The target is a DUF7674 domain-containing protein from Paenibacillaceae, possibly a single domain of it, with the sequence: MDYEELINYLLIQFPSLKEEYLENEHMHGLPHCVYETILVPEIEVWCKTKNDNNLVKLSDFLEELLLSDDSKIKEVVNVSVLEPIVLGSKDIIPYLSRHLHEVSQQELDYWQKRYSINDN

The starting binder is an antibody Fv with the sequences: VH: EVKLVESGEGLVKPGGSLKLSCAASGFTFGAYFMSWVRQTPEKRLDWVAYISTGGSNTYYADTVKGRFTISRDNARNTLYLQMSSLKSEDTAMYYCTRMNIIGIPRWFDVWGTGTTVTVSS VL: DIVMTQSQKFMSTSVGDRVSVTCKASQNIEDNLAWYQQKSGQSPKVVIYSASTRYSGVPDRFTGSGSGTDFTLTISNVQSEDLAEYFCHQGFLIASTFGGGTKLEIK

Structure prediction before any mutation:
């Protein structure tokens, strides 16, 4: 899977996101924008509503992306998904973490540590 | 070819408001995080605000939080900074900056020409 | 906030010399450091990013080194056009911060 396929891959894994994507033409072809604007709010909803089926699919999906050899793919996950969650959605992290695989959890832990220095 | 041009310079009194604009050209504007950085008369560089590619995430320096609003119009290739409740310490040259698309580490790979804001009674 | 300290405000050198500008971070920032050059009357321009990577078009005489908390910008074979102020900058947190600057003067 290539960086240019990130949007299509997301919409295949989560077809319910297609309508919002199609309604927002300014996001077309921009993976960072799509992941931060469409996927992250849905992750928040799935955690708050305890939608475990979607969270299991999400955890498999994020782990696959983070195991990519393409640094641009890993940067979308880190910068447009994980970092925004740490900065703006800390309340969902305990529930989200219950579902994450090892690499995804390591990356989330790294972001939490990076920003937690200000709390010490 | 890549170019950022700020506008909206002004002399305002404390408590006043001013809106800065930045016209972007030569690149796909919606693909980049954008930022404002200011340089004080003492030449100190201070980061002011970031905005994500779609505008869903905005971040502010503590010194401007609640007073300044960063926004963008991707259809017009324009970045904005709405400033309110201006203070004398907001006096600076304001630069529009583009962040590297790679994302980590973060640095400002393109800087605009700057526009001057002066807050004085 | 992460405090970035450039202890030398001014440095004098001669054309052909080697000069080093130092920067210290108040905490470990890994390699999340950039160096900017600002000539009089101009906007800053990035010279080095990721602590040691030269930005496109920057001459080989500019080298960046260090990691963690201690960083150095070295200019070998200094040229007259290198007369500028040099700022370090951490991009480790979104709340990024700059050093106070080091002004390089040519004797």
């Amino acid at each position: 899977m290539d960086y240019e396929e990130l949007i299509n891959y997301l919409l295949i894994q989560f077809p319910s996101l297609k309508e919002e994507y199609l309604e927002n033409e300014h996001m077309h072809g921009l993976p960072h924008c799509v992941y931060e604007t469409i996927l992250v709010p849905e992750i928040e909803v799935w955690c708050k509503t305890k939608n475990d089926n979607n969270l299991v699919k999400l955890s498999d999906f994020l782990e696959e992306l983070l195991l990519s050899d393409d640094s641009k793919i890993k940067e979308v996950v880190n910068v447009s998904v994980l970092e925004p969650i740490v900065l703006g959605s800390k309340d969902i992290i305990p529930y989200l973490s219950r579902h994450l695989h090892e690499v995804s959890q390591q990356e989330l832990d790294y972001w939490q540590k990076r920003y937690s220095i200000n709390d010490n | 070819e890549v170019k950022l041009v700020e506008s909206g310079e002004g002399l305002v009194k404390p408590g006043g408001s001013l809106k800065l604009s930045c016209a972007a050209s030569g690149f796909t504007f919606g693909a980049y995080f954008m930022s404002w950085v200011r340089q004080t008369p003492e030449k100190r560089l201070d980061w002011v605000a970031y905005i994500s590619t779609g505008g869903s995430n905005t971040y502010y320096a503590d010194t401007v939080k609640g007073r300044f609003t960063i926004s963008r119009d991707n259809a017009r290739n324009t970045l904005y900074l709405q400033m309110s409740s201006l203070k004398s310490e907001d006096t600076a040259m304001y630069y529009c900056t583009r962040m590297n698309i790679i994302g980590i580490p973060r640095w400002f790979d393109v800087w605009g020409t700057g526009t001057t804001v002066t807050v004085s009674s | 906030d992460i405090v970035m300290t450039q202890s030398q405000k001014f440095m004098s050198t001669s054309v052909g010399d080697r000069v080093s500008v130092t920067c210290k971070a108040s905490q470990n920032i890994e390699d999340n450091l950039a160096w900017y050059q600002q000539k009089s009357g101009q906007s800053p321009k990035v010279v080095i990013y990721s602590a040691s990577t030269r930005y496109s078009g920057v001459p080989d005489r500019f080298t960046g080194s260090g990691s963690g908390t201690d960083f150095t910008l070295t200019i070998s074979n200094v040229q007259s056009e290198d007369l500028a102020e040099y700022f370090c900058h951490q991009g480790f947190l979104i709340a990024s911060t700059f050093g106070g600057g080091t002004k390089l003067e040519i004797k």

Numbering runs sequentially along each chain rather than by an antibody scheme. Binder residues are labelled VH or VL, and unlabelled residues belong to the target. All structures here are modelled, and every effect on binding is a prediction rather than a measurement.

The site is mostly helical. In the starting model, CDR-H2 hydrogen-bonds to the target's Cys33, Glu36 and Thr37, while CDR-H3 meets Glu75, Val79, Glu83 and Trp111. VL lies along Tyr110, Arg114, Tyr115 and Ile117 and also reaches Glu83 and Leu87. Each mutant is built on, and compared with, the best design so far, called the baseline.

## Mutant 1: VL 32, 92 and 93

Three VL replacements come together: asparagine 32 to valine, phenylalanine 92 to tyrosine and leucine 93 to proline. VL Asn32 grazes Arg114, VL Phe92 rests against it and forms a backbone hydrogen bond to it, and VL Leu93 lies against Arg114 and Tyr115.

The binder bearing these replacements is predicted to underperform the baseline and is set aside. VL Tyr92 adds contact with Ile117, but VL Pro93 exchanges Arg114 for Asn118, and CDR-H2 loses its hydrogen bonds to Cys33 and Thr37. Such distant losses suggest a shift of the whole Fv, although no single replacement can be blamed.

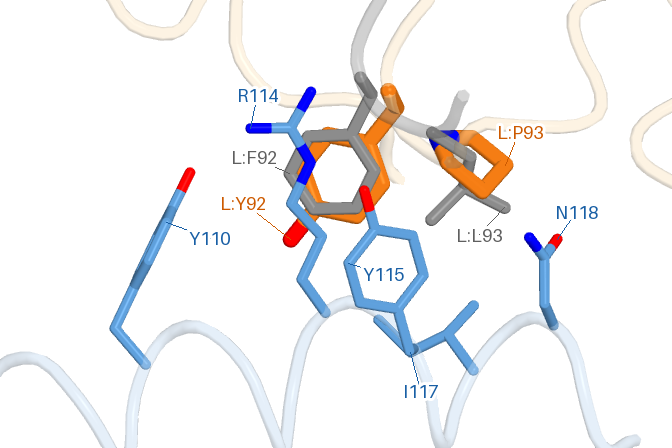
VL leucine 93 to proline and phenylalanine 92 to tyrosine, with old side chains gray, new ones orange, and target residues including Arg114, Tyr115 and Ile117 blue. These views use one predicted model apiece and draw its polar contacts as dashes; a bond that most other predictions lack is treated as absent in the text.

## Mutant 2: VH 101 and 104, VL 92

This mutant combines VH isoleucine 101 to valine, VH isoleucine 104 to leucine and VL phenylalanine 92 to methionine. VH Ile101 only brushes His32 and Glu75, VH Ile104 sits against Val79 and Trp111, and VL Phe92 engages Arg114.

As far as predicted binding goes, the combination is beneficial, and it becomes the baseline. VH Val101 has no persistent contact, while VH Leu104 and VL Met92 keep their predecessors' partners. The contacts do not explain the gain.

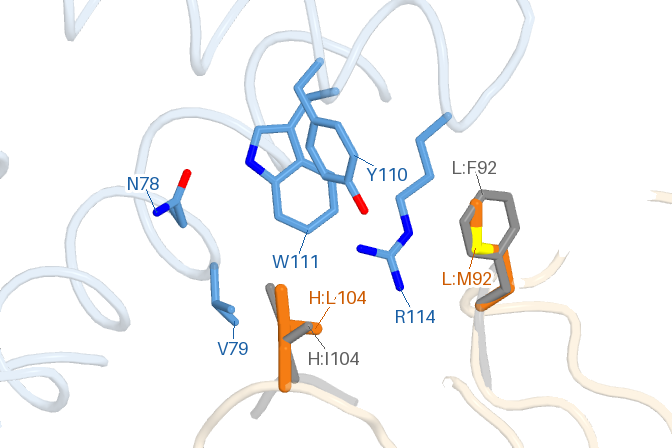
VH isoleucine 104 to leucine and VL phenylalanine 92 to methionine, near Val79, Trp111 and Arg114.

## Mutant 3: VL 92

VL methionine 92 to phenylalanine restores the starting residue. The methionine meets Arg114 through both packing and a backbone hydrogen bond.

In essence, the reversion pushes predicted binding upward, and it is kept. VL Phe92 makes the same contacts, and VL Glu30 gains a salt bridge with Arg114. A rigid ring may seat the arginine better than a flexible thioether does. The result also implies that the preceding gain comes from one or both VH replacements.

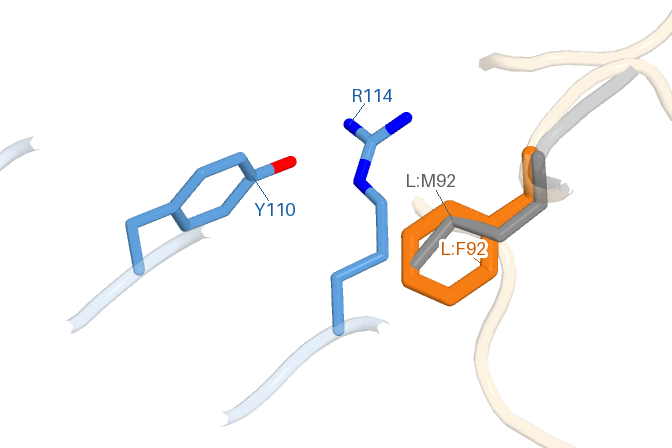
VL methionine 92 to phenylalanine, beside Tyr110 and Arg114.

## Mutant 4: VH 28, 101 and 106

The VH replacements are threonine 28 to proline, valine 101 to threonine and arginine 106 to histidine. VH Thr28 grazes Leu30, VH Val101 has no regular partner, and VH Arg106 forms a salt bridge with Glu83 while lying near the similarly charged Arg114.

Following these replacements, the target is expected to be bound far worse than by the baseline, which stands. The mutant cannot be placed reliably on the target. Histidine, shorter and mostly uncharged, is probably a poor partner for Glu83, though the other replacements may contribute.

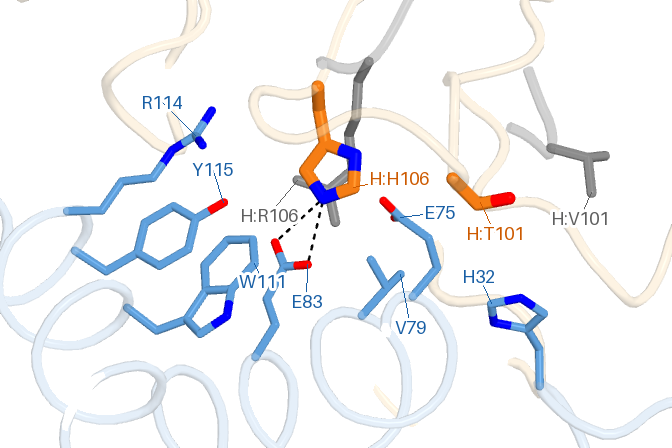
VH arginine 106 to histidine and valine 101 to threonine, with Glu75, Glu83 and Arg114.

## Mutant 5: VL 93

VL leucine 93 to proline is now made alone. The leucine lies against Arg114 and Tyr115.

The main point about this replacement is that it greatly weakens the modelled interaction, so it is dropped. VL Pro93 retains only Tyr115. VH Ser56 gains hydrogen bonds to Glu36, but those from VH Thr53 to Cys33, VH Ser56 to Thr37 and VL Glu30 to Tyr110 disappear. Proline has less reach than leucine and constrains the backbone, and either property could unsettle CDR-L3.

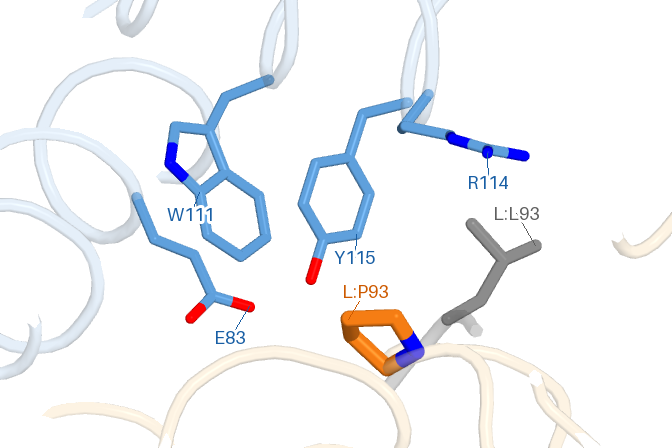
VL leucine 93 to proline, with Glu83, Trp111, Arg114 and Tyr115.

## Mutant 6: VL 32, 91 and 93

In VL, asparagine 32 to isoleucine joins glycine 91 to threonine and leucine 93 to tryptophan. The first two positions make only marginal contact with Arg114, whereas the leucine covers Arg114 and Tyr115.

The resulting binder underperforms the baseline in the prediction and is not retained. VL Thr91 gains a backbone hydrogen bond to Arg114, but VL Trp93 meets only Tyr115. VL Glu30 loses its salt bridge, and VL Ile94 loses its Glu83 contact and its backbone bond to Tyr115. The bulky indole may displace its neighbours, although its effect is not isolated.

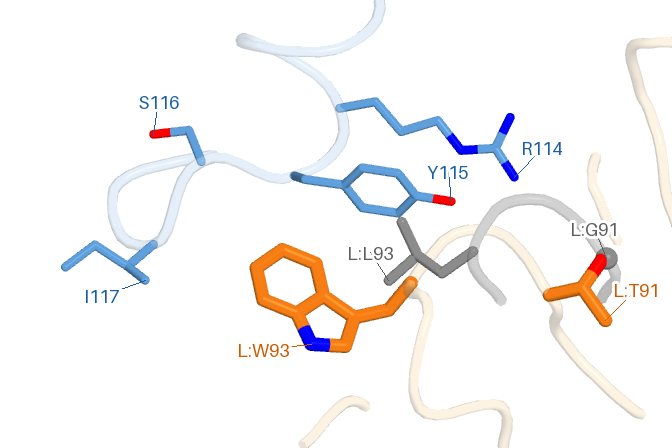
VL leucine 93 to tryptophan and glycine 91 to threonine, beside Arg114 through Ile117.

## Mutant 7: VH 105

VH proline 105 to valine alters a CDR-H3 residue with no sustained target contact.

For binding to the target, the replacement is computed to be beneficial, and it is carried forward. VH Val105 also lacks a steady partner, but neighbouring VH Leu104 gains contact with Asn78 and Tyr110 and a backbone hydrogen bond to Arg114. The VL Glu30 salt bridge is lost. Removing the proline ring plausibly frees the loop to settle closer to the target.

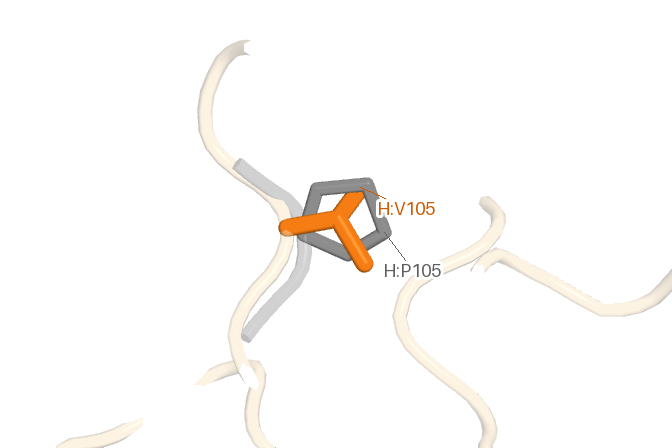
VH proline 105 to valine, with no target residue near enough to draw.

## Mutant 8: VH 106

VH arginine 106 to alanine truncates the side chain that pairs with Glu83 and sits close to the positive charge of Arg114.

Put simply, this drives predicted binding sharply downward, and the arginine stays. No dependable bound arrangement emerges. Together with the histidine-containing mutant, this suggests that a long cationic side chain reaching Glu83 is worth much more than any relief of repulsion from Arg114.

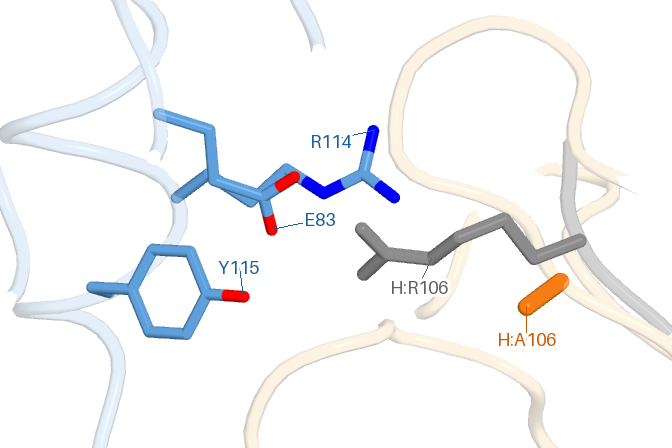
VH arginine 106 to alanine, laid onto the earlier design's pose, with Glu83, Arg114 and Tyr115.

## Mutant 9: VH 102

VH isoleucine 102 to leucine moves the branch point of a side chain that now only skims Glu75.

After this replacement, the target is expected to be bound about as well as by the baseline, which is unchanged. VH Leu102 still skims Glu75, and VH Val101 comes to rest against that glutamate. So peripheral a contact probably cannot distinguish the two isomers.

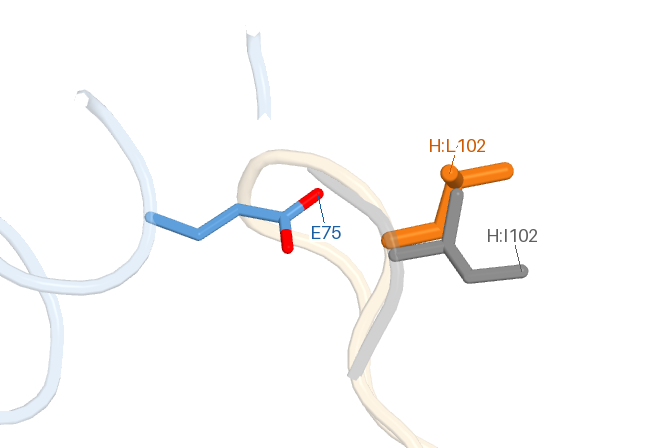
VH isoleucine 102 to leucine, next to Glu75.

## Mutant 10: VH 107

VH tryptophan 107 to tyrosine exchanges aromatic residues at a position without lasting target contact.

What matters here is that the predicted interaction is left essentially alone, and the tryptophan remains. VH Tyr107 finds no partner on the target either. The smaller ring presumably fills whatever structural role this position has.

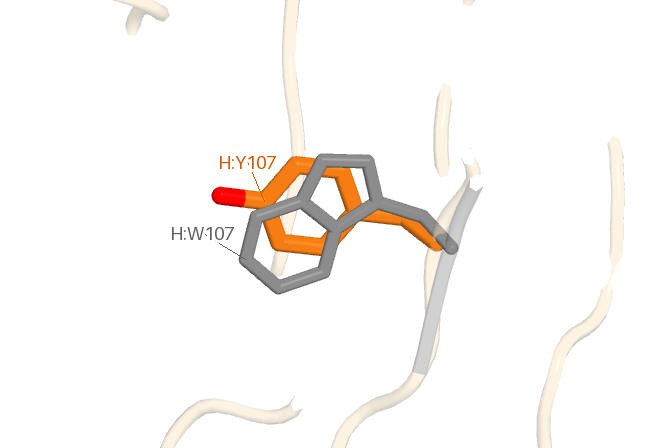
VH tryptophan 107 to tyrosine, with no target residue within drawing range.

## Mutant 11: VH 33, 52 and 103

The VH replacements are phenylalanine 33 to tryptophan, serine 52 to lysine and glycine 103 to histidine. VH Phe33 contacts His32 and Val79, VH Ser52 hydrogen-bonds to Glu36, and the VH Gly103 backbone bonds to Glu75.

The binder carrying them is predicted to fall far short of the baseline and is discarded. VH Lys52 forms a salt bridge with Glu36 and bonds to the Val79 backbone, and VH His103 keeps the Glu75 bond. However, VH Trp33 loses His32, VH Thr53 loses its Cys33 bond and VH Leu104 leaves Tyr110. Three enlargements may crowd the interface more than a new charge pair can offset.

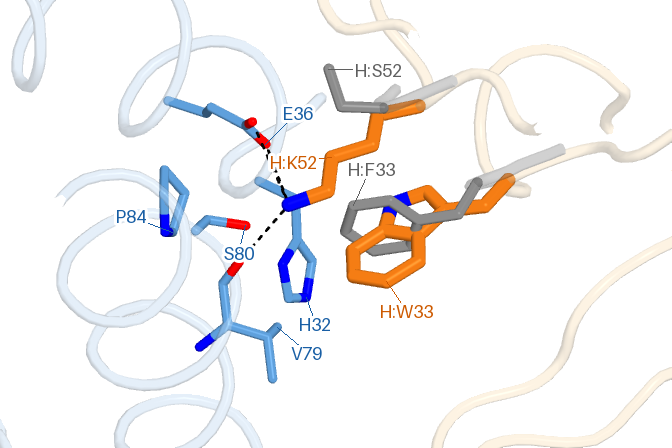
VH phenylalanine 33 to tryptophan and serine 52 to lysine, near His32, Glu36 and Val79.

## Mutant 12: VH 99 and 104, VL 27

This mutant carries VH methionine 99 to glutamate, VH leucine 104 to threonine and VL glutamine 27 to tryptophan. Of the old residues, only VH Leu104 consistently touches the target in the baseline, lying against Asn78, Tyr110 and Trp111 with its backbone bonded to Arg114.

In terms of modelled binding, the set is beneficial and becomes the baseline. VH Thr104 gives up Tyr110 but adds a side-chain hydrogen bond to Arg114, which also gains bonds from VL Asn32 and the VL Gly91 backbone. VL Trp27 rests on Ile117, VH Val101 reaches Val79, and VH Glu99 has no stable contact. Fuller hydrogen bonding around the arginine and hydrophobic cover for Ile117 are both plausible causes, but they cannot be separated.

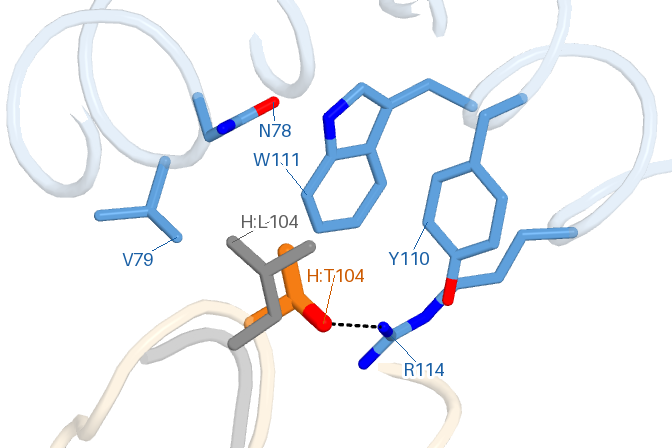
VH leucine 104 to threonine, among Asn78, Val79, Tyr110, Trp111 and Arg114.

## Mutant 13: VH 59

VH tyrosine 59 to asparagine replaces a ring that leans on Leu87.

Basically, predicted binding moves neither way, and the baseline is kept. VH Asn59 makes no regular contact, and VL Ile94 no longer lies against Glu83. Both lost contacts seem dispensable, in the case of Leu87 perhaps because VL Ile94 still covers it.

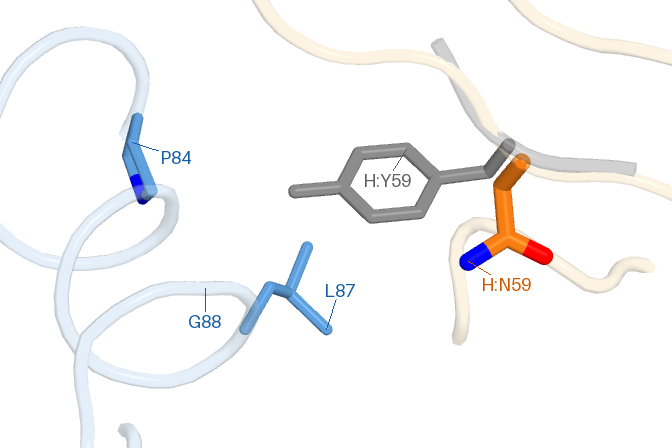
VH tyrosine 59 to asparagine, by Pro84, Leu87 and Gly88.

## Mutant 14: VH 30, VL 92 and 93

VH glycine 30 to phenylalanine accompanies VL phenylalanine 92 to isoleucine and VL leucine 93 to proline. VH Gly30 brushes Leu30 and Cys33. Both VL residues contact Arg114, and VL Leu93 also meets Tyr115.

With these replacements, the target is predicted to be bound much more weakly than by the baseline, and none is kept. The modelling yields no trustworthy complex. The proline is a likely contributor, given its effect alone, but the other two may add to the loss.

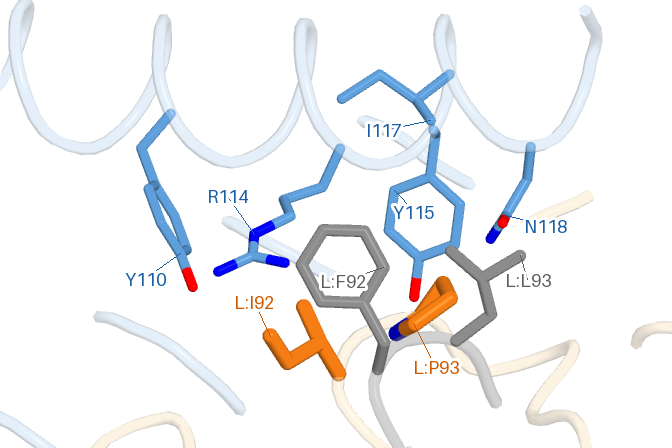
VL leucine 93 to proline and phenylalanine 92 to isoleucine, with Tyr110, Arg114 and Tyr115.

## Mutant 15: VH 54, 55 and 56

Three consecutive VH residues change: glycine 54 to arginine, glycine 55 to serine and serine 56 to threonine. VH Gly54 and VH Ser56 lightly touch Glu36 and Thr37, the former also Cys33, while VH Gly55 has no settled contact.

The key finding is that this set markedly weakens the computed interaction, so the baseline holds. VH Arg54 reaches Met27 without pairing with Glu36, and VH Thr56 sits against Thr37. These contacts do not account for the loss. The CDR-H2 turn may depend on backbone angles that glycine adopts most easily.

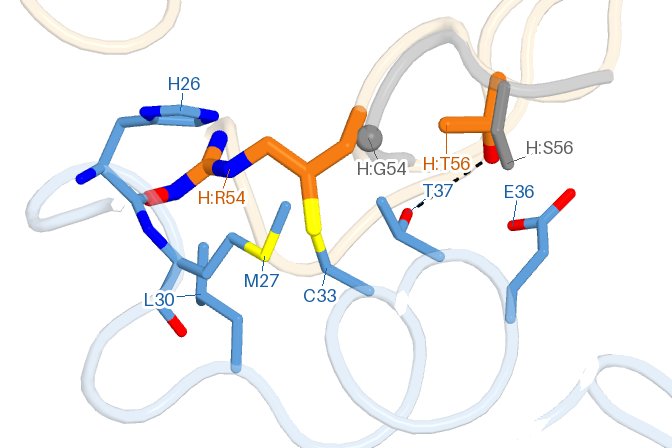
VH glycine 54 to arginine and serine 56 to threonine, near Met27, Cys33, Glu36 and Thr37.

## Mutant 16: VL 91

VL glycine 91 to histidine adds a side chain where the backbone hydrogen-bonds to Arg114.

The binder bearing it is predicted to perform like the baseline, so glycine is retained. VL His91 loses the bond and merely grazes Arg114. The arginine's other partners probably make this bond expendable.

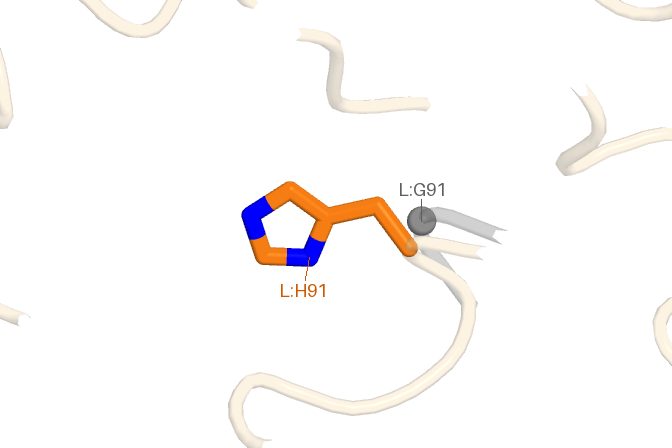
VL glycine 91 to histidine, with no target residue close enough to appear.

## Mutant 17: VH 52

VH serine 52 to aspartate replaces a hydrogen-bond partner of Glu36 with an acid.

As far as predicted binding is concerned, the replacement is neutral, and serine stays. VH Asp52 lies against Glu36 despite their like charges, the hydrogen bond is gone, and VL Ile94 loses contact with Glu83. The contacts do not explain this tolerance, but the serine's bond appears to contribute little.

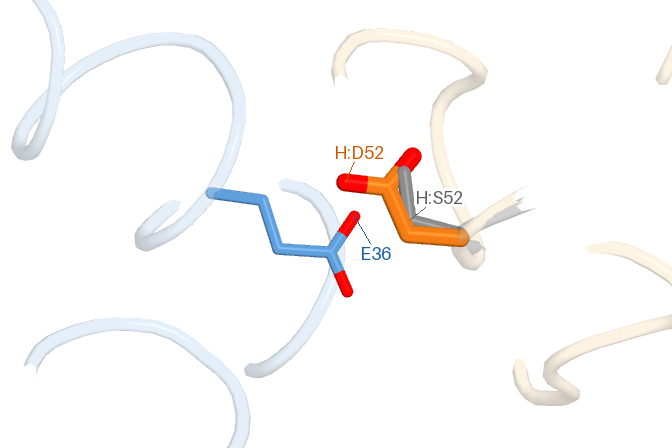
VH serine 52 to aspartate, beside Glu36.

## The resulting design and the target's preferences

The best design overall is mutant 12, with the sequences: VH: EVKLVESGEGLVKPGGSLKLSCAASGFTFGAYFMSWVRQTPEKRLDWVAYISTGGSNTYYADTVKGRFTISRDNARNTLYLQMSSLKSEDTAMYYCTRENVIGTVRWFDVWGTGTTVTVSS VL: DIVMTQSQKFMSTSVGDRVSVTCKASWNIEDNLAWYQQKSGQSPKVVIYSASTRYSGVPDRFTGSGSGTDFTLTISNVQSEDLAEYFCHQGFLIASTFGGGTKLEIK

It is predicted to bind far better than the starting Fv, and its interface is modelled with confidence. Its net replacements are VH methionine 99 to glutamate, VH isoleucine 101 to valine, VH isoleucine 104 to threonine, VH proline 105 to valine and VL glutamine 27 to tryptophan.

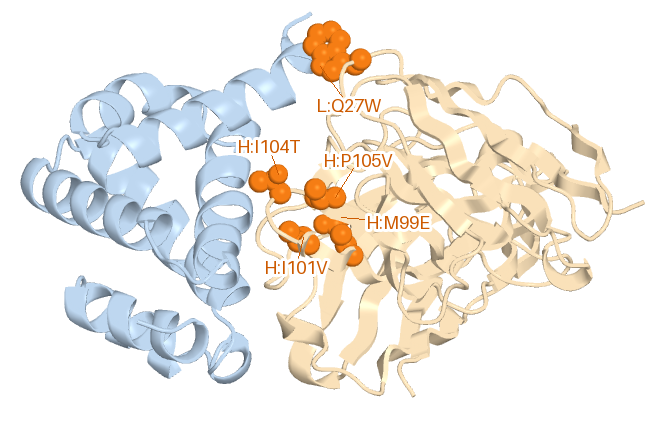
The whole final complex, with the target pale blue, the binder pale orange and the side chains that differ from the start as orange spheres.

The predictions favor a binder organised around the target's Glu83 and Arg114. Glu83 calls for a long, positive side chain, supplied by VH Arg106. Arg114 is best served by aromatic VL Phe92 and aliphatic VL Leu93, which also covers Tyr115, and the best design adds hydrogen bonds from VH Thr104 and VL Asn32. Valine is preferred to proline at VH 105, apparently through loop shape. The small hydroxyl-bearing VH Thr104, the large ring of VL Trp27 over Ile117 and the acidic VH Glu99 are supported only as a group.

The models tolerate the single replacements tried at VH 52, 59, 102 and 107 and at VL 91, so a visible contact is not always an important one. They argue most clearly against removing VH Arg106 or placing proline at VL 93. On the less specific evidence of combined replacements, they also disfavor tryptophan at VL 93 and added bulk across VH 33, 52 and 103 or in the turn at VH 54 to 56.